Engineer: This site offers exposed hydrophobic side chains, bordered by arginines and open backbone groups. How does a binder cover the greasy surface while satisfying its polar edges? The target is a Mycobacteriaceae protein of the polyketide cyclase / dehydrase and lipid transport family, possibly one domain of it.

Target sequence: MHTELRYERWYALLSTPLGLGPKTSEVRVVDGTLHVKMGWAFDAHIPIASIAGAEASYERTFTAGVHYSNGRWLVNGSGKGLVALTMEPPVTAKVPLRSVVLRSLVLSVTDPGALIAACTVATA

Starting 70-residue minibinder: QKKKKKKKKLKLIYLISALMIAAMFIAIYLITKRSKNNDDDDEINEKVGKIISIPFYLYNLLAKMILSSL

Predicted structure:
């Protein structure tokens, strides 16, 4: 399964020169592993078996990029198409110069239904 | 015109962004240098997460203010 991080046009234009645009970003499921990347700022390989929950998020966000708050990482180029993932056990994500623990991730994707389906099928 | 004004503001955003990114890398480097033990992973997440979030939050705010105010 292959989808993309969903980017607003204004953020795609502003982020691309910084190395954080759509061309250097990825959302892809290969061999039971979800790869989420936003340029140099975030890179995680999440085993689907570690995804305890995947659901659409309708929370409003006015930010784009990589953010962290209260145990939740947000990796998005848009406030739309948000999918909230919960990992159990937690996995490792790479951020600039170090690895961090990823327990909860929200990302914006072009096809949220496909991502949710891919993340929930492994339990069958 | 509007288009030229927008280009000038975009160049300013990129300059500010470069400075904020450099500061972010320095801050993460210092945290990594201080982290000698297997400290609580949640504490590392809080420190590094805050440092990463600030430049993105400010970048978003500046970009929205500049682009919408034209």
């Amino acid at each position: 399964m292959h989808t993309e991080l969903r980017y607003e046009r204004w953020y795609a234009l502003l982020s691309t020169p910084l190395g954080l645009g759509p061309k250097t970003s990825e959302v892809r499921v290969v061999d039971g592993t979800l790869h989420v990347k936003m340029g140099w700022a975030f890179d995680a390989h999440i085993p689907i078996a570690s995804i305890a929950g995947a659901e659409a998020s309708y929370e409003r966000t006015f930010t784009a990029g990589v953010h962290y708050s209260n145990g939740r990482w947000l990796v998005n180029g848009s406030g739309k198409g948000l999918v909230a993932l919960t990992m159990e056990p937690p996995v490792t994500a790479k951020v600039p110069l170090r690895s961090v623990v990823l327990r909860s991730l929200v990302l914006s994707v072009t096809d949220p239904g496909a991502l949710i389906a891919a993340c929930t099928v492994a339990t069958a | 015109q509007k288009k030229k004004k927008k280009k000038k503001k975009l160049k300013l955003i990129y300059l500010i962004s470069a400075l904020m990114i450099a500061a972010m890398f320095i801050a993460i480097y210092l945290i990594t240098k201080r982290s000698k033990n297997n400290d609580d992973d949640d504490e590392i997440n809080e420190k590094v997460g805050k440092i990463i979030s600030i430049p993105f939050y400010l970048y978003n705010l500046l970009a929205k203010m500049i682009l919408s105010s034209l």

Analyst: The binder meets the site with two helices. All structures and outcomes here are computed, not measured, with each effect drawn from comparing predicted interfaces. Every mutant is built on and judged against the reference, the best design so far.

Engineer: Binder S53 touches target H67 and hydrogen-bonds to the Y68 backbone, while binder F56 sits among target L20, A41, G65, V66 and H67. What happens to binding with S53->I + F56->H?

Analyst: It likely goes down, so the reference stays. The mutant has no reliable predicted placement. Histidine may be too polar for that pocket, and isoleucine lacks serine's hydroxyl, but neither effect is isolated.

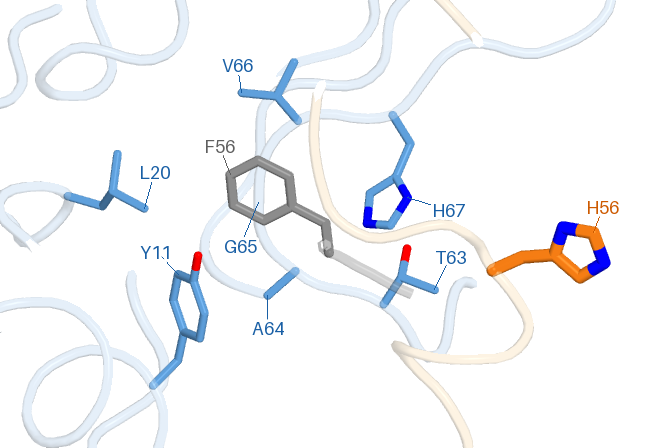
F56->H overlaid on the reference pose near target L20, V66 and H67, with the old side chain gray, the new one orange and target residues blue. Only one of the repeated predictions is pictured each time, with dashes for its possible hydrogen bonds; the description keeps to bonds found in a majority of the models.

Engineer: Binder T32 hydrogen-bonds to target R98, and binder E46 bonds to and rests against target Y68. What's the verdict on T32->Q + E46->L?

Analyst: Neutral. Predicted binding is about the same, and neither is kept. Q32 bonds to the target's L97 backbone, L46 only grazes Y68, and binder K64 loses its bond to the target's F62 backbone. Gains may offset losses.

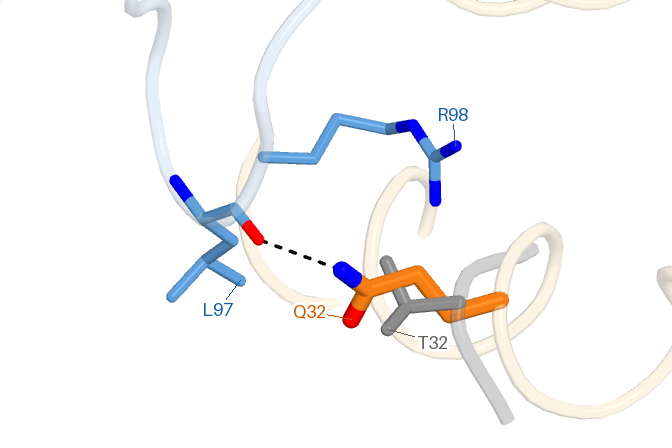
T32->Q beside target L97 and R98.

Engineer: Binder F25 covers target W40, P96 and L97. Binder N60 touches target T63 and A64, bonding to the latter's backbone. Does F25->N + N60->Q push affinity up or down?

Analyst: Neither direction, by prediction, so the reference stands. N25 retains only L97, while Q60 adds target W10 and a bond to the F62 backbone. Binder L67 and K64 lose those same contacts, suggesting that the longer amide mostly takes over existing work.

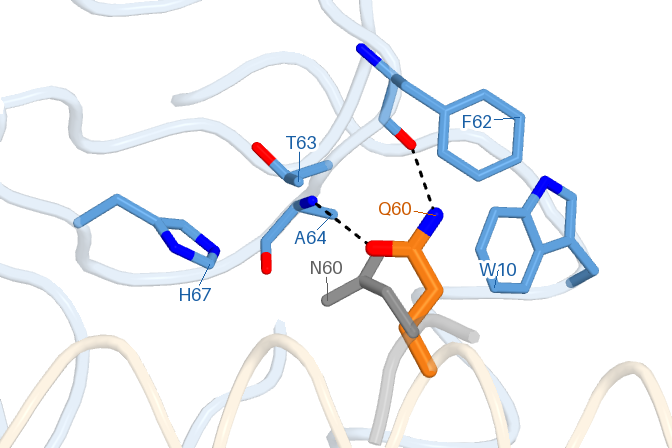
N60->Q among target W10, F62, T63 and A64.

Engineer: Binder I21 lies against target W40, and binder P55 has no stable contact. Is I21->K + P55->A good or bad news for binding?

Analyst: Good news: predicted binding rises, and this becomes the reference. K21 still touches W40. Binder I13 and S17 reach target P17, with S17 bonding to its backbone, though some second-helix contacts go. Lysine may lay its hydrocarbon stem on the ring with its charge exposed, and removing proline may regularize the second helix. Either could be responsible.

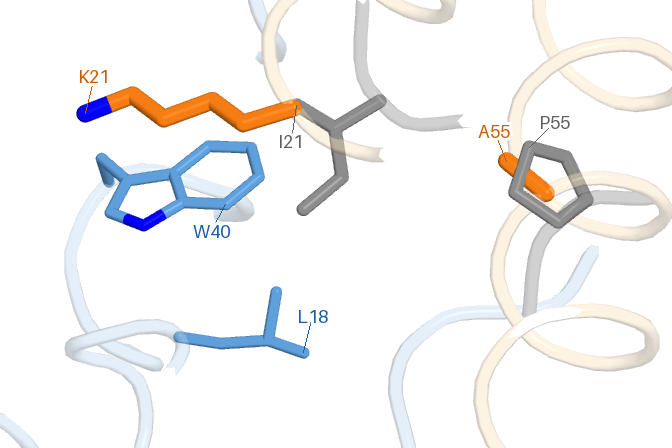
I21->K + P55->A, with target L18 and W40.

Engineer: Binder L10 has no regular partner, and binder F56 now touches target L20, A41, G65 and V66. What would you expect L10->M + F56->M to do to binding?

Analyst: Probably strengthen it, so both carry forward. M10 brushes target P17, and M56 contacts L20, V66 and H67. Flexible, nonpolar methionine may fit this pocket better than a rigid ring, although M10 could contribute.

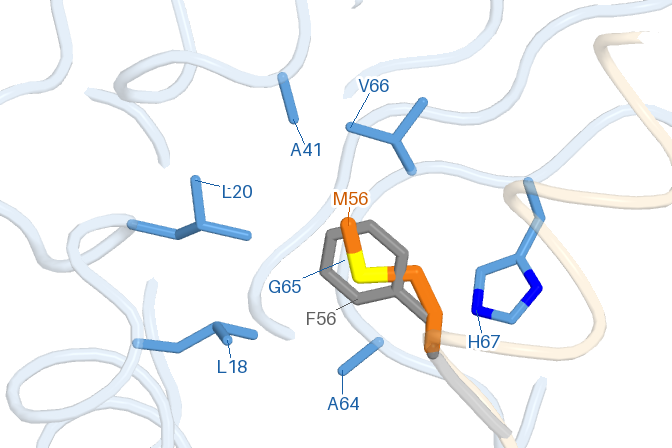
F56->M among target L20, A41, V66 and H67.

Engineer: Binder K6 makes no lasting contact, while F25 spans target W40, P96 and L97. What happens with K6->F + F25->L?

Analyst: Predicted binding stays put, as does the reference. F6 picks up target L13, but L25 holds only L97. Hydrophobic coverage seems to be gained in one place and surrendered in another.

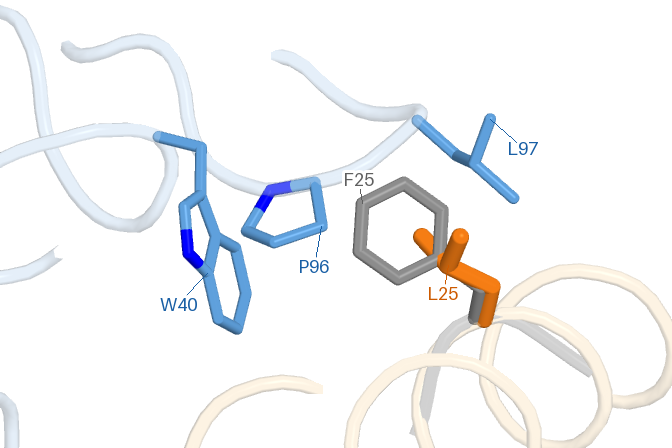
F25->L beside target W40, P96 and L97.

Engineer: Binder K9 has no consistent partner, and T32 hydrogen-bonds to target R98. Your verdict on K9->A + T32->L?

Analyst: Favourable: modelled binding improves, giving a new reference. A9 remains unengaged, while L32 lies against target L97 and R98. That arginine now forms a salt bridge with binder D41 and a hydrogen bond with binder N45. Leucine may supply nonpolar cover while the second helix takes over the charged tip, though A9's share is unknown.

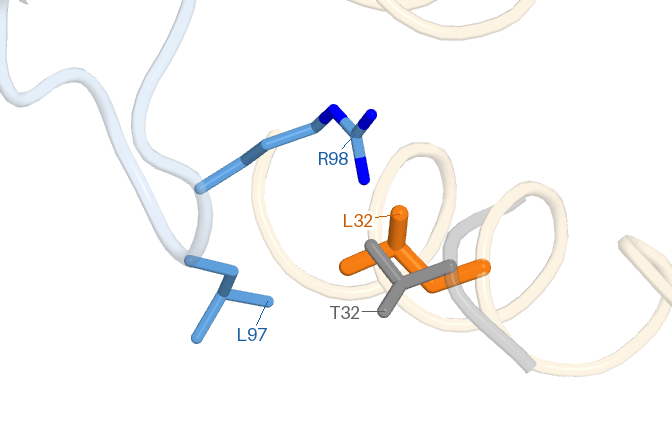
T32->L with target L97 and R98.

Engineer: Binder K21 rests on target W40, and binder Y29 skims target L97. Which way does K21->L + Y29->K move affinity?

Analyst: Sharply down in the prediction, so both are dropped. L21 touches target L18 and W40, and K29 meets L97, but binder S17 loses its bond to the target's P17 backbone. The first helix may shift unfavourably, or K29 may be repelled by target R98.

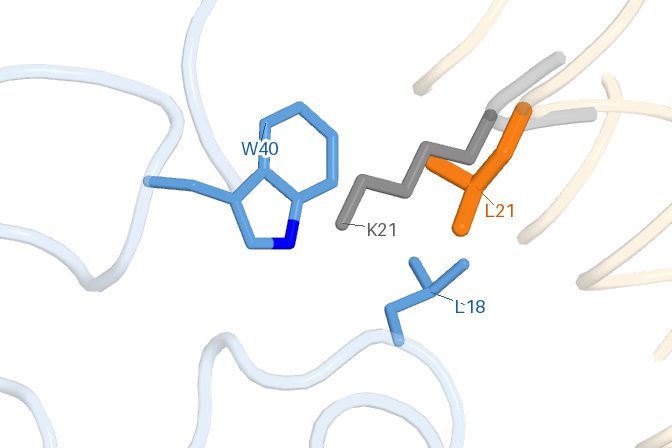
K21->L beside target L18 and W40.

Engineer: Binder I28 contacts target P96 and L97, while binder V48 lightly touches target V95 and R98. Is I28->Y + V48->E good or bad news?

Analyst: Bad news: predicted binding suffers greatly, and the reference holds. Y28 keeps the same partners. E48 contacts target V95, R98 and V100 and forms a salt bridge with R98, which loses its bonds to binder D41 and N45. Placing a charge among valines may cost more than the bridge repays, and tyrosine's bulk could also matter.

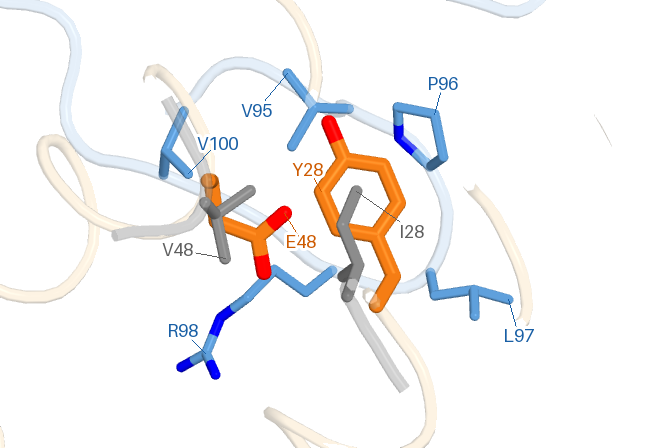
I28->Y + V48->E among target V95, P96, L97, R98 and V100.

Engineer: Binder K21 touches target W40, and binder D41 pairs with target R98. What should K21->Y + D41->E do to binding strength?

Analyst: The prediction is a large weakening, so neither stays. Y21 contacts target L18 and W40, while E41 scarcely reaches R98. As in the L21 mutant, binder S17 loses its bond to target P17. A bulky residue at 21 may displace the helix, but the missing salt bridge is another candidate.

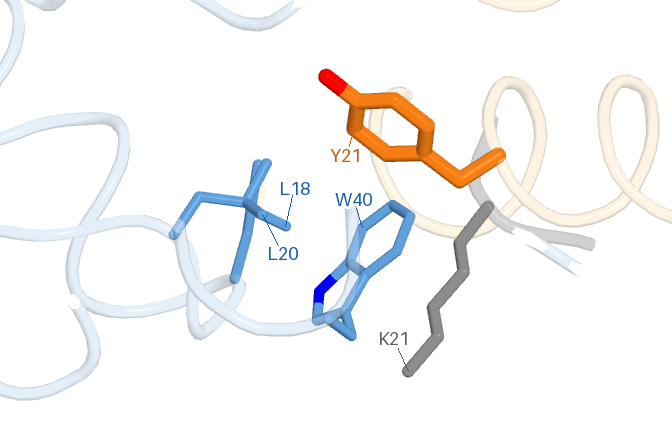
K21->Y near target L18, L20 and W40.

Engineer: Binder L12 has no stable contact. Binder N45 hydrogen-bonds to target R98 and touches V100. What happens with L12->K + N45->D?

Analyst: Predicted binding goes up, making this the reference. D45 forms a salt bridge with R98, keeps V100 and bonds to the target's V101 backbone. Adding charge without length plausibly suits the arginine. K12 finds no partner, but could act indirectly.

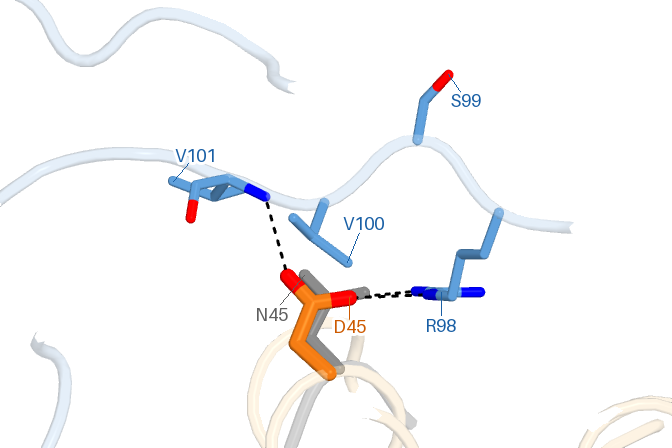
N45->D with target R98, V100 and V101.

Engineer: Binder S17 touches target P17 and L18, bonding to the P17 backbone. Binder Y29 grazes target L97, and binder D41 pairs with target R98. The verdict on S17->A + Y29->E + D41->P?

Analyst: Favourable: computed binding improves, and all three join the reference. A17 keeps both neighbours without the hydrogen bond, E29 still only grazes L97, and P41 bonds to R98 through its own backbone. These contacts don't readily explain the gain. Alanine's helix preference or glutamate's charge might help.

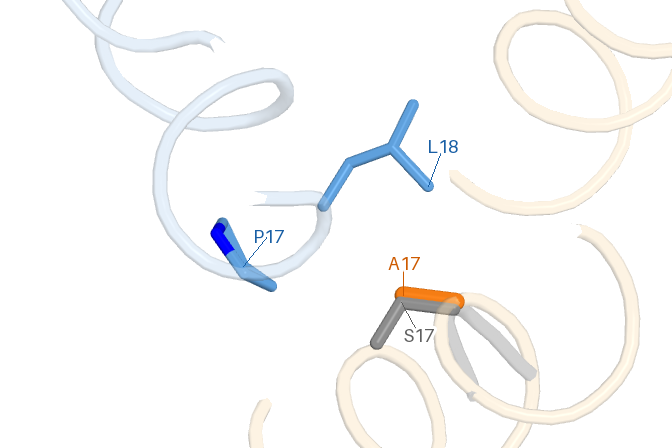
S17->A against target P17 and L18.

Engineer: Binder D42 forms a salt bridge with target R103, and binder G49 just reaches target Y68 and W73. Does D42->E + G49->S raise or lower affinity?

Analyst: It is predicted to fall steeply, so both are discarded. E42 has no steady partner, S49 presses against both rings, and binder I52 loses target W73. The bridge may need aspartate's shorter reach, or close approach may need glycine's lack of a side chain.

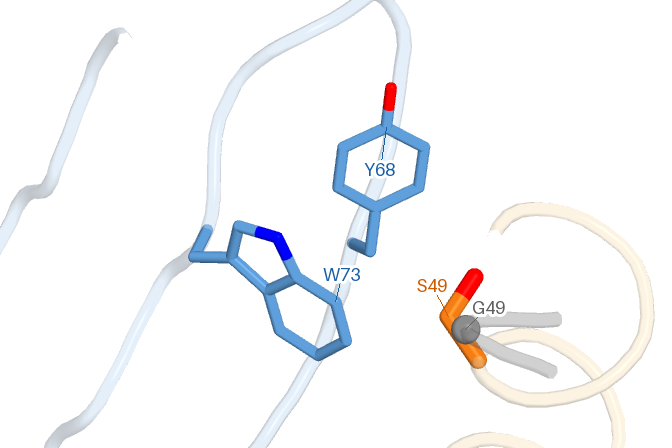
G49->S beside target Y68 and W73.

Engineer: Binder K6 is still unengaged, and F25 still covers target W40, P96 and L97. On this reference, is K6->F + F25->L good or bad news?

Analyst: Neutral news in the prediction, and the pair is left out. F6 again gains target L13 while L25 gives up W40 and P96, apparently the same trade.

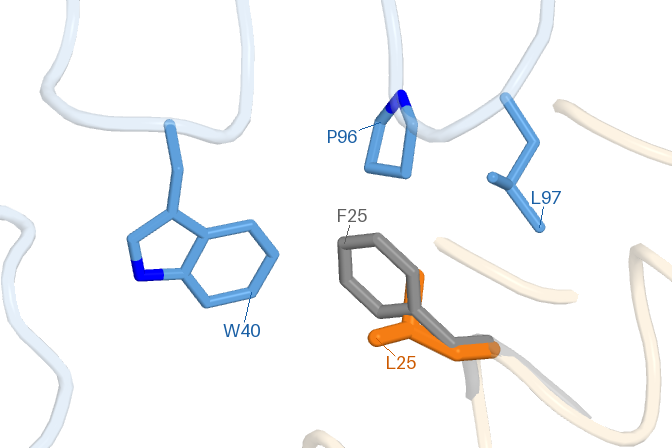
F25->L with target W40, P96 and L97.

Engineer: Binder E46 leans on target Y68, and binder I54 has no regular contact. What do you expect E46->D + I54->A to do to binding?

Analyst: Probably nothing, so the reference remains. D46 touches and hydrogen-bonds to Y68, and A54 stays unengaged. Binder S53 switches its bond from the target's Y68 backbone to H67. The two polar arrangements may be comparable.

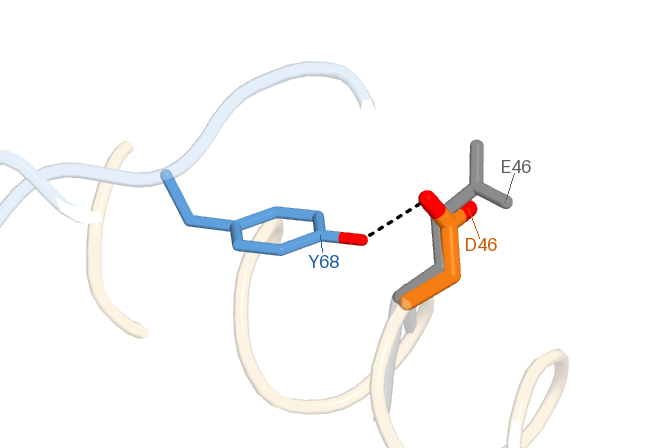
E46->D beside target Y68.

Engineer: Binder K33 lacks a lasting partner, and binder I44 lies along target R98. What happens with K33->E + I44->T?

Analyst: Binding is expected to stay level, and neither is adopted. E33 gains no contact and T44 still touches R98, so a smaller branched side chain seems sufficient.

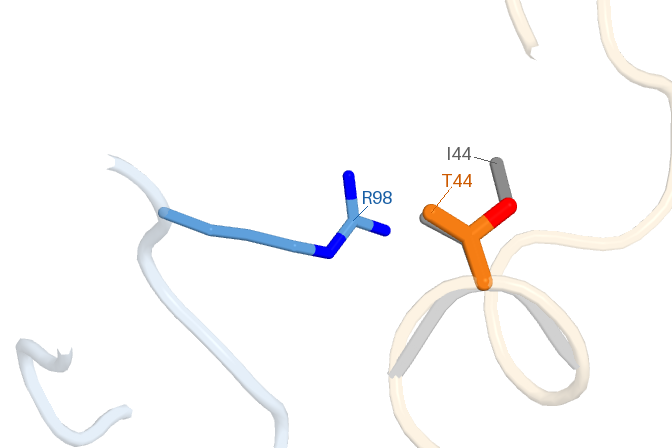
I44->T against target R98.

Engineer: With binder K6 free and I44 on target R98, what's the verdict on K6->F + I44->T?

Analyst: Neutral, with predicted binding about the same and the reference unchanged. F6 meets target L13 and T44 keeps R98. Every mutant carrying F6 comes out level, so its contact may simply add little.

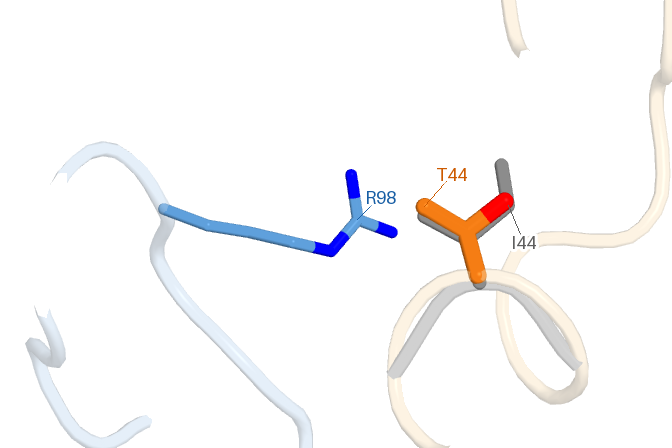
I44->T next to target R98.

Engineer: Which design is best overall?

Analyst: The one carrying K9->A + L10->M + L12->K + S17->A + I21->K + Y29->E + T32->L + D41->P + N45->D + P55->A + F56->M. It is predicted to bind far better than the start, with a confidently modelled interface.

Its sequence: QKKKKKKKAMKKIYLIAALMKAAMFIAIELILKRSKNNDDPDEIDEKVGKIISIAMYLYNLLAKMILSSL

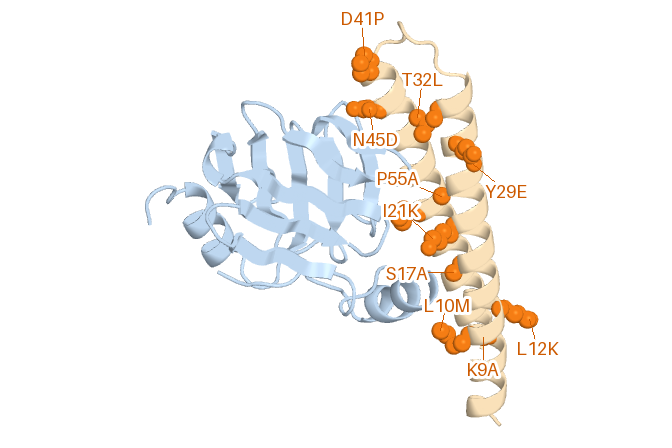
The final complex, with the target pale blue, the binder pale orange and side chains that differ from the start as orange spheres.

Engineer: What does this target want from a binder?

Analyst: The predictions favor a largely nonpolar face with short acids at its edge, though grouped replacements leave individual preferences as inferences. On the first helix, binder M10, I13, Y14 and A17 cover the target's L13, P17 and L18 patch. Binder K21 and M24 meet target W40, and binder F25, I28 and L32 cover the target's P96 and L97 loop.

On the second helix, binder I52 sits among target V66, W73, V95 and P96, and flexible M56 fits against target L20, V66 and H67. Binder S53, Y59 and N60 supply hydrogen bonds to the target backbone at Y68, L14 and A64, respectively. Binder D42 and D45 pair with target R103 and R98. Binder positions 25, 44 and 46 appear more tolerant.

The predictions favor keeping the binder's lysine at 21, a small hydrophobe at 48 and glycine at 49. They caution against leucine or tyrosine at 21, a charge at 48, histidine at 56 and longer acids at 41 or 42. Extra contacts seem a poor bargain when they disturb the bonds to the target's arginines.